Designing a minibinder against Bacillus subtilis YdfB

The binder covers a broad surface on the N-acetyltransferase domain of YdfB, an uncharacterized Bacillus subtilis protein. This surface takes in the target's C-terminal strand, nearby strands and loops, and a helical patch bearing aromatic side chains. All structures and binding effects here are predictions, and none of the binders has been made or tested.

Target sequence: LVLKRIDEDIISHSTAFNSAYYEEYWNSVSQFASKGFGFAVLHGNHVVSECTSIFLGHNRAEMDIYTLEEYRGLGLAYCVANRFIAFCMENGIVPSWDCDICNNSSIALAAKLGFKTVTEYTIYYSG

Starting binder, 80 residues: MEVLLSDGPLSPEEREAVRRMPDPRARKIVRVGVSDPSAGSLSYTAADGSEVEVPLQADPNPPPEVRRGRELLVRKLLRQ

A model of the two together, with the target as the first chain:
Amino acid sequence: LVLKRIDEDIISHSTAFNSAYYEEYWNSVSQFASKGFGFAVLHGNHVVSECTSIFLGHNRAEMDIYTLEEYRGLGLAYCVANRFIAFCMENGIVPSWDCDICNNSSIALAAKLGFKTVTEYTIYYSG
Amino acid sequence: MEVLLSDGPLSPEEREAVRRMPDPRARKIVRVGVSDPSAGSLSYTAADGSEVEVPLQADPNPPPEVRRGRELLVRKLLRQ
């Protein structure tokens, strides 16, 4: 297993945070490559766990984290999230993420990383 | 998708906007991170390269770029 900074080559091998993902959240892969950052764990040529930035601005970054189902329970999300947080600290960036209050695994990971509840809000949306 | 965000009670106008949504739904969200006074709104980069803030205060008629940012946030939160 190898931990690397996400680049265009890694994105081409990702099933979760792939080109379509970065086109949606960043308008393009190249704009992410220029302005964004993220980290991935690879097993061979396969991206198995990732933590990337979305909603980056005013020295704040929203984290998005995904681990392939068959690689869960191995501490990979914690590993890649810690690397992401270290990068943020080195660069004066405040890391955080938003999740559903019922997302117990996401909240448990946050607690393990030493994160606290910063704010709460409600979303109202058309289904 | 229609989206409203709120960290407090909705005004009558905002409640009416929610009532008018097709198939209205609600979810409670937490933000987790380090304690920081600047932790409030989120920002994204729009297609023209400008940085757009997505505030937590409800606004039933947001500018299009704020609406887009709210949609992106909700898609992340609801990803299936």

Each design is built from, and compared with, the parent, meaning the best design so far. Substitutions are always in the binder and carry forward only when a design becomes the parent.

1. What does K28→R do in the binder's second strand? Predicted binding is essentially unchanged, so lysine stays. Arginine keeps the backbone pairing and packing with target I101, adding a salt bridge to E120 and a hydrogen bond to T122. Losses elsewhere, including binder S43's backbone bond to target L56, may offset these gains.

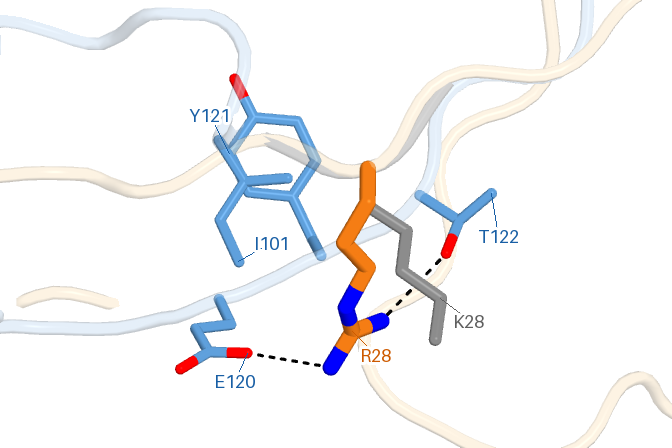
K28→R, with the old side chain gray, the new one orange, and target I101, E120, Y121 and T122 blue. These views use one predicted model apiece and draw its polar contacts as dashes; the discussion ignores those that don't recur across predictions.

2. How does the binder fare with E2→N and R25→N in its strands, D36→R in a loop and K76→F in its second helix? The set is predicted to diminish binding greatly and is dropped. Phenylalanine cannot reproduce lysine's salt bridge to target E62 or its hydrogen bonds to the M63 and D98 backbones. That is a plausible cause, though not isolated: both asparagines preserve backbone pairing, and binder R36 only grazes target V118.

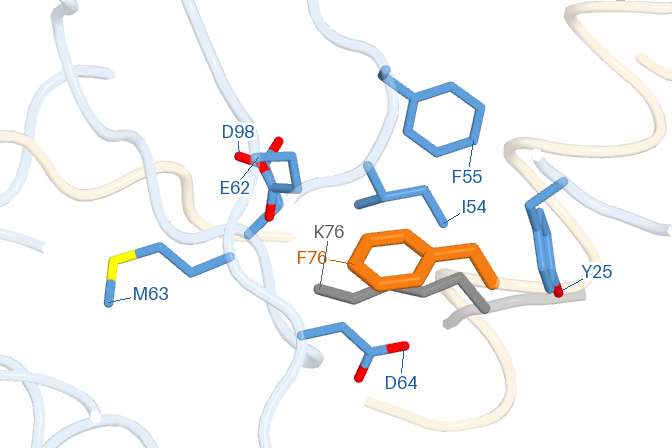
K76→F among target Y25, F55, E62, D64 and D98.

3. What follows from the loop substitution D7→P? It is expected to help, and this design becomes the parent. Either residue only skims target E120 and Y121, but binder L5 and S6 now rest against target Y121 and Y124, respectively. Removing a negative charge near E120 may let the neighboring strand settle closer.

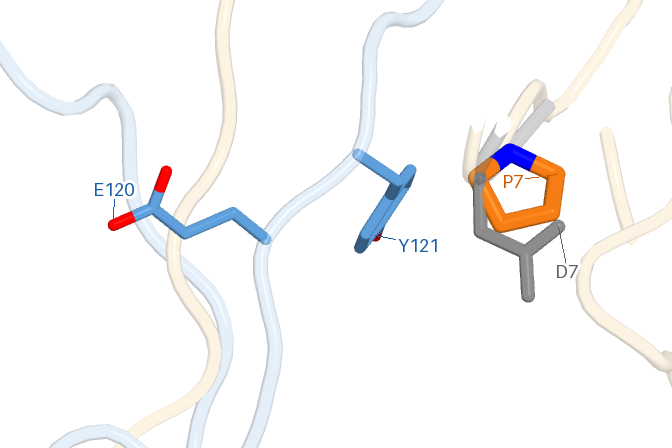
D7→P beside target E120 and Y121.

4. What happens with R27→F in the second strand and R75→L in the second helix? The pair is expected to hurt slightly and is set aside. Salt bridges to target D100 and E24 disappear. Phenylalanine lies against target D100 and Y125, while leucine makes little contact, so the new packing may not repay the lost charge pairing.

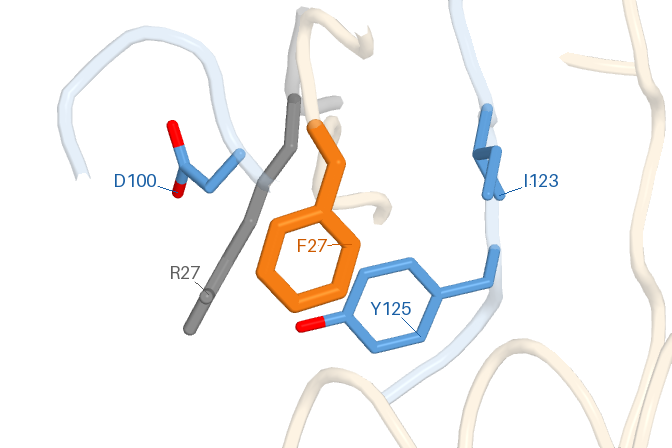
R27→F near target D100, I123 and Y125.

5. Does A47→K, in a loop, matter? It leaves predicted binding about level, and alanine stays. Lysine leans on target N27, which alanine hardly reaches, but gains no charged partner.

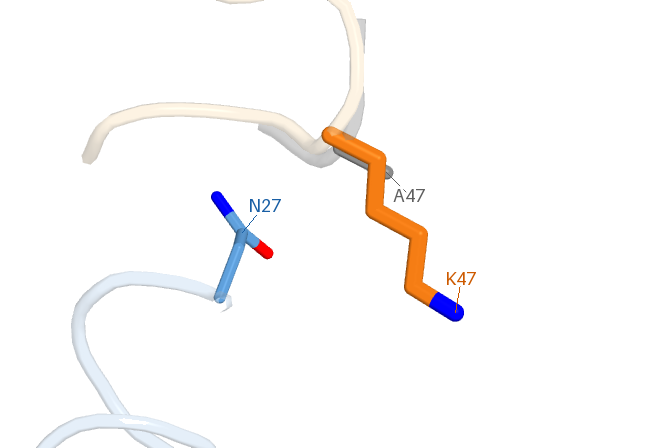
A47→K beside target N27.

6. What comes of V18→Y in the first helix? The substitution is expected neither to help nor to hurt, so the parent stands. Both side chains sit against target Y124, and the larger ring finds no additional partner.

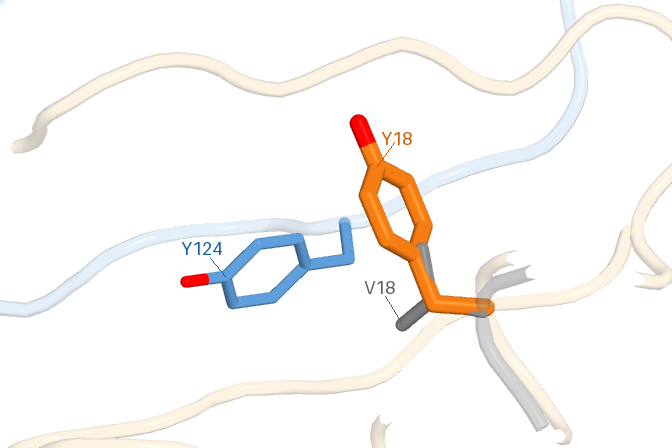
V18→Y next to target Y124.

7. How do R27→L in the second strand and G69→A in the second helix act together? They are predicted to boost binding slightly, giving a new parent. Leucine gives up the salt bridge to target D100 and trades a hydrogen bond to Y125 for nonpolar contact with it. Alanine, like glycine, only brushes target F55, though it generally favors a helix more. Neither substitution can be credited alone.

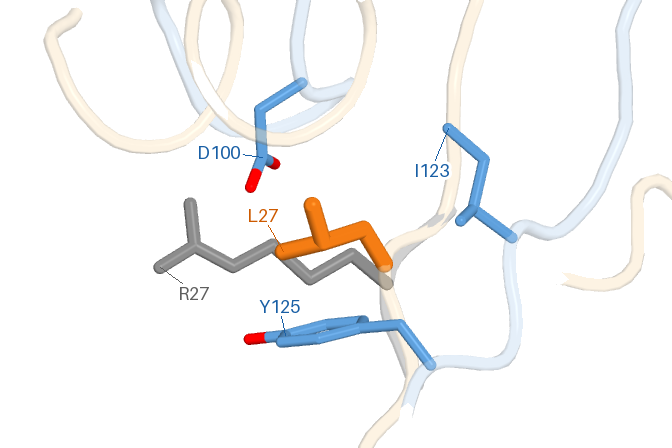
R27→L with target D100, I123 and Y125.

8. What about E14→D in the first helix, L27→R and K28→R in the second strand, and P37→K in a loop? Together they are expected to help slightly, and all carry forward. Binder R27 regains its salt bridge to target D100, while R28 forms one with target E120 and hydrogen-bonds to T122. The other positions make little or no contact. Charge pairing may contribute, although K28→R alone makes no clear difference in design 1.

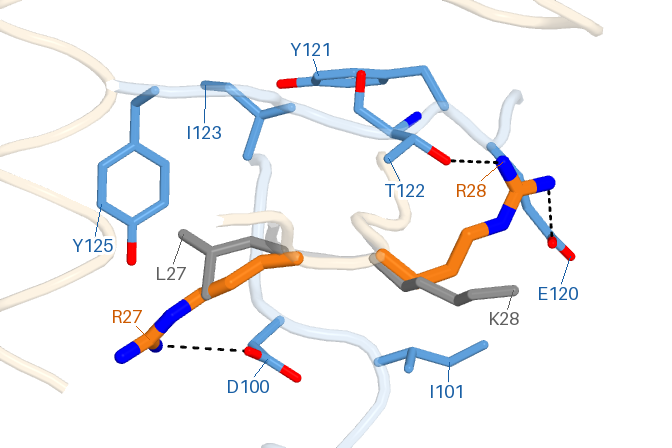
K28→R and L27→R near target D100, E120, T122 and Y125.

9. What is the effect of T45→I in the third strand? Predicted binding holds steady, and threonine remains. Isoleucine extends the packing to target K35 and L56 but lacks the hydroxyl that bonds to the L56 backbone, apparently an even trade.

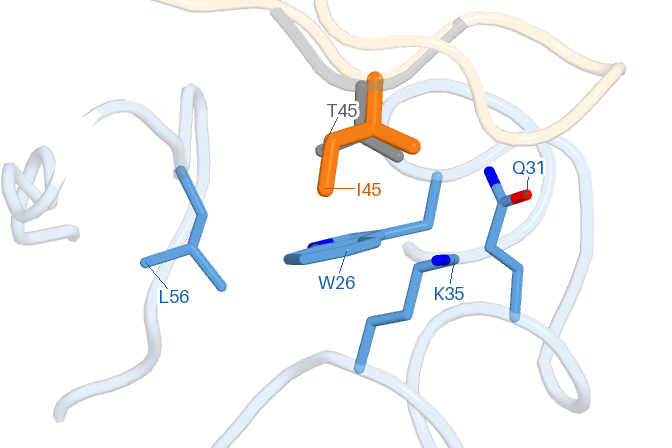
T45→I among target W26, Q31, K35 and L56.

10. Where do D23→E in a loop and I29→V in the second strand lead? No real change in binding is predicted, and neither is kept. Backbone bonds to target G127 and Y121 survive. Valine loses touch with target C99 but still meets D98, Y121 and I123, which seems sufficient.

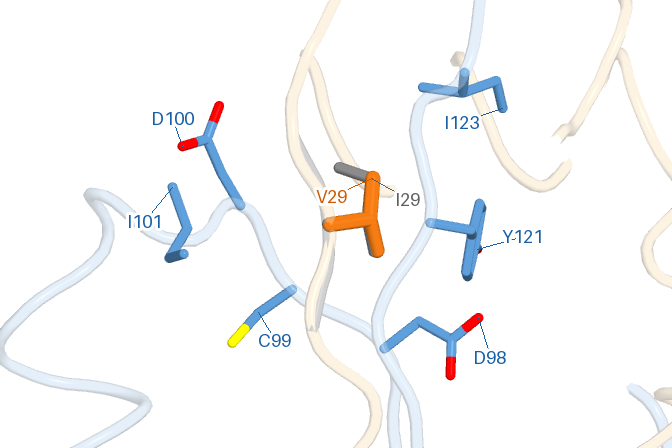
I29→V near target D98, C99, Y121 and I123.

11. How does L72→K in the second helix compare? It is predicted neither to boost nor to diminish binding, so leucine stays. Lysine still lies against target Y25 and F55, and it hydrogen-bonds to the E24 backbone. Its hydrocarbon stem probably stands in for leucine.

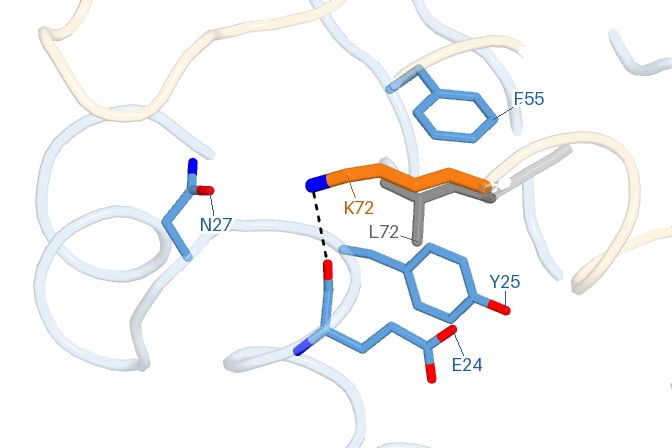
L72→K with target E24, Y25, N27 and F55.

12. What results from L42→K in the third strand with L56→T in a loop? This pair is expected to hurt and is discarded. Lysine gains salt bridges to target E62 and D98, while threonine loses leucine's contact with target Y121. The lost packing may matter, or lysine may compete with binder K76 and R31, which already pair with those acids.

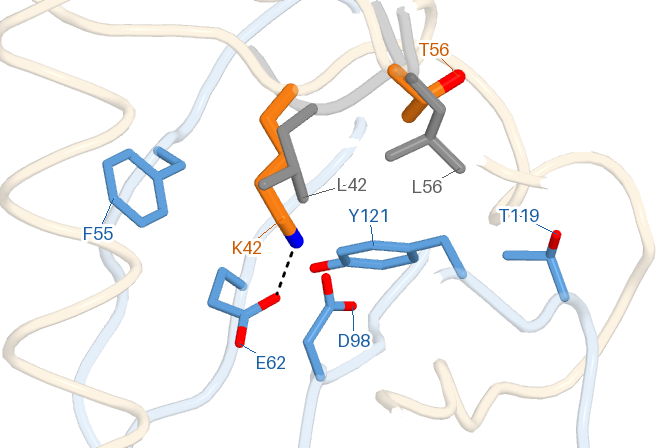
L42→K and L56→T near target F55, E62, D98 and Y121.

13. What if the loop substitutions P7→V and D23→T join E53→Q in the fourth strand and V74→W in the second helix? They are predicted to diminish binding sharply, and the parent stands. Valine remains peripheral, and threonine adds a hydrogen bond with target S126, but binder E2 loses its bonds to that residue. Glutamine forfeits the salt bridge to target R60. Tryptophan meets the same target residues as before, I123 and Y125, and may crowd them. No single cause is isolated.

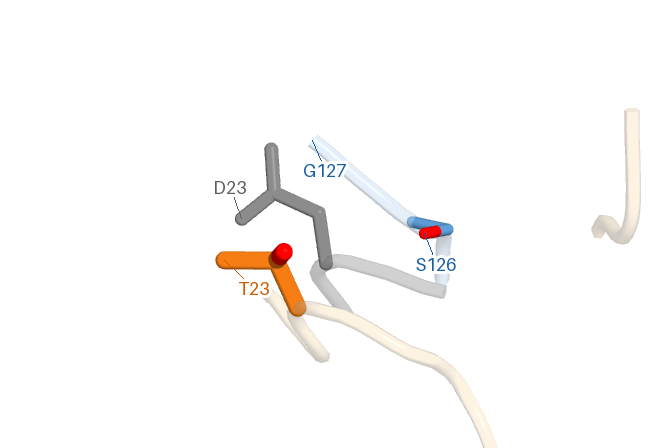
D23→T beside target S126 and G127.

14. What does R27→L do on its own? Expected binding barely moves, so arginine stays. The salt bridge to target D100 gives way to packing against Y125, while backbone pairing with I123 persists. This hints that G69→A contributes in design 7, though the parents differ.

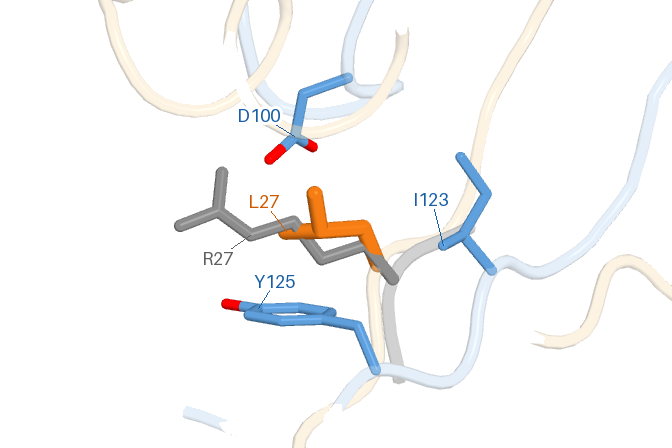
R27→L alongside target D100, I123 and Y125.

15. How do R28→K and V32→H in the second strand, E51→D in the fourth and P60→A in a loop fare? The combination is predicted to diminish binding and is not kept. Lysine retains the salt bridge to target E120 but loses Y121 and T122, and the shorter aspartate no longer reaches target G57 or H58. Histidine brings a polar ring among target W97, A110 and F115, while binder position 60 makes no lasting contact. Several small costs may add up.

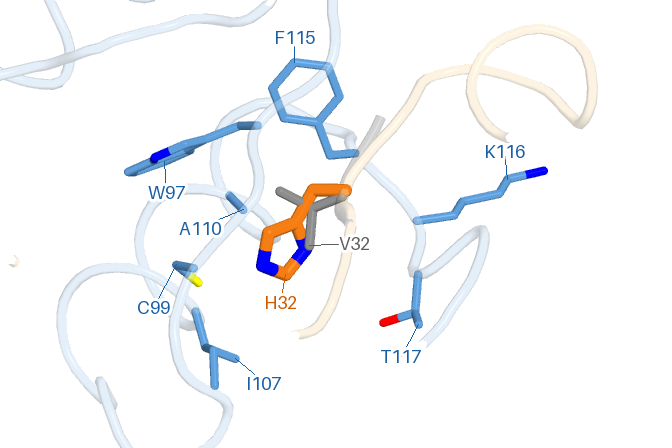
V32→H among target W97, I107, A110 and F115.

16. What happens when P7→S and D23→N in loops accompany R28→K and V30→T in the second strand? Binding is predicted to be much the same, leaving the parent in place. Lysine loses the salt bridge to target E120, and serine stays peripheral. Backbone pairing with target G127, I101 and C99 persists, and threonine, shaped like valine, still meets I101 and I107, which may explain the tolerance.

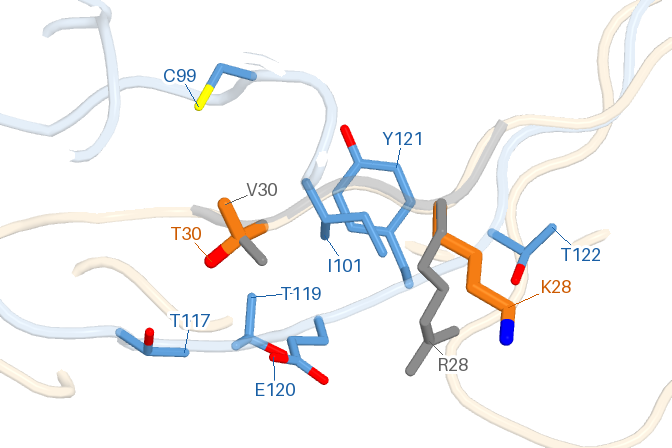
V30→T and R28→K near target C99, I101, E120 and T122.

17. What do the strand substitutions E2→S, R27→L and I29→V do alongside A47→P in a loop? They are expected to make little difference and are not adopted. The strand positions keep their backbone bonds to target S126, I123 and Y121. Proline adds contacts with target W26, Q31 and K35, perhaps balancing the lost D100 salt bridge and C99 packing.

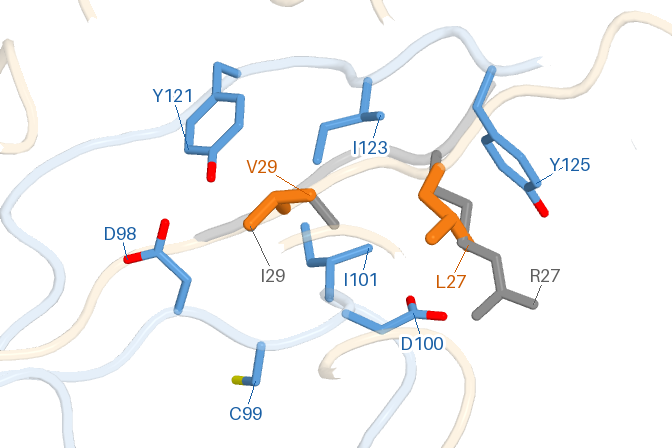
I29→V and R27→L with target C99, D100, I123 and Y125.

18. How do R27→L, I29→V and V32→H in the second strand combine with V34→F just beyond it? Predicted binding is about even, and the parent stays. The strand keeps its backbone pairing, while phenylalanine reaches past target F115 to I85, M89, P95 and G114. This wider packing might offset a cost of histidine, but neither effect is isolated.

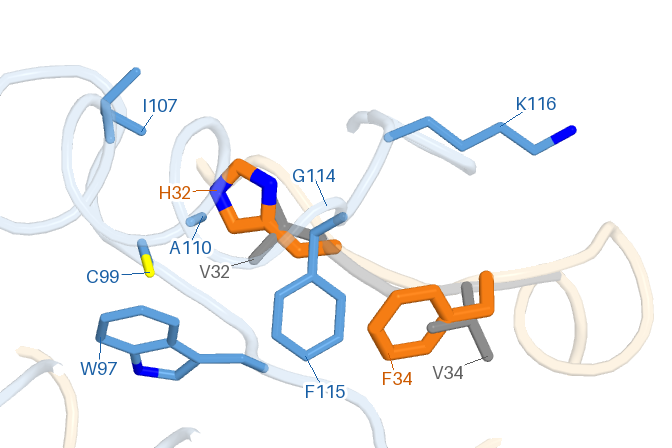
V32→H and V34→F near target W97, A110, G114 and F115.

Design 8 is the best overall. It differs from the start by D7→P, E14→D, K28→R, P37→K and G69→A, which together are predicted to boost binding greatly.

Final binder: MEVLLSPGPLSPEDREAVRRMPDPRARRIVRVGVSDKSAGSLSYTAADGSEVEVPLQADPNPPPEVRRARELLVRKLLRQ

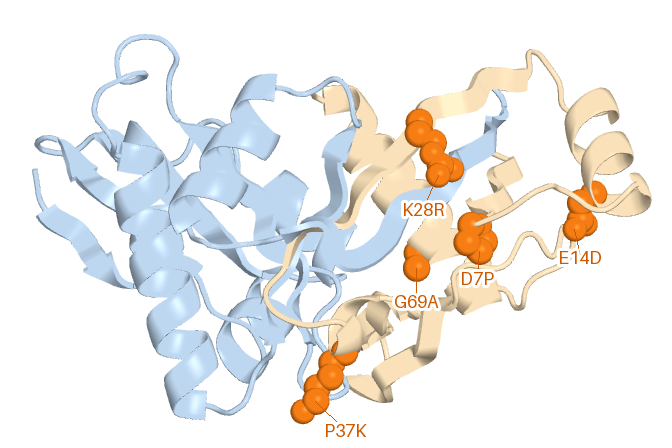
The final complex, with the target pale blue, the binder pale orange and side chains that differ from the start as orange spheres.

The predictions favor a binder that pairs backbone to backbone with the target, through binder positions 2, 4 and 6 and most of 22–33. In the best design, nonpolar binder residues I29, V30 and V32 meet target I123, I107 and W97, while binder L56 covers target Y121 and the second helix lies against target F55, I123 and Y125. Proline is favored over aspartate at binder position 7, the only gain traced to a single substitution. Position 27 accepts arginine or leucine, 45 threonine or isoleucine, and 72 leucine or lysine.

The favored design also matches charges: binder K76 with target E62, binder R31 with target D98, binder R75 with target E24, and binder E53 with target R60. Extra salt bridges or larger side chains do not by themselves ensure a predicted gain. On the evidence of combined substitutions only, the predictions caution against an aromatic residue at binder position 76, lysine at 42 together with a small polar residue at 56, and a bulky residue at 74 together with loss of the acid at 53.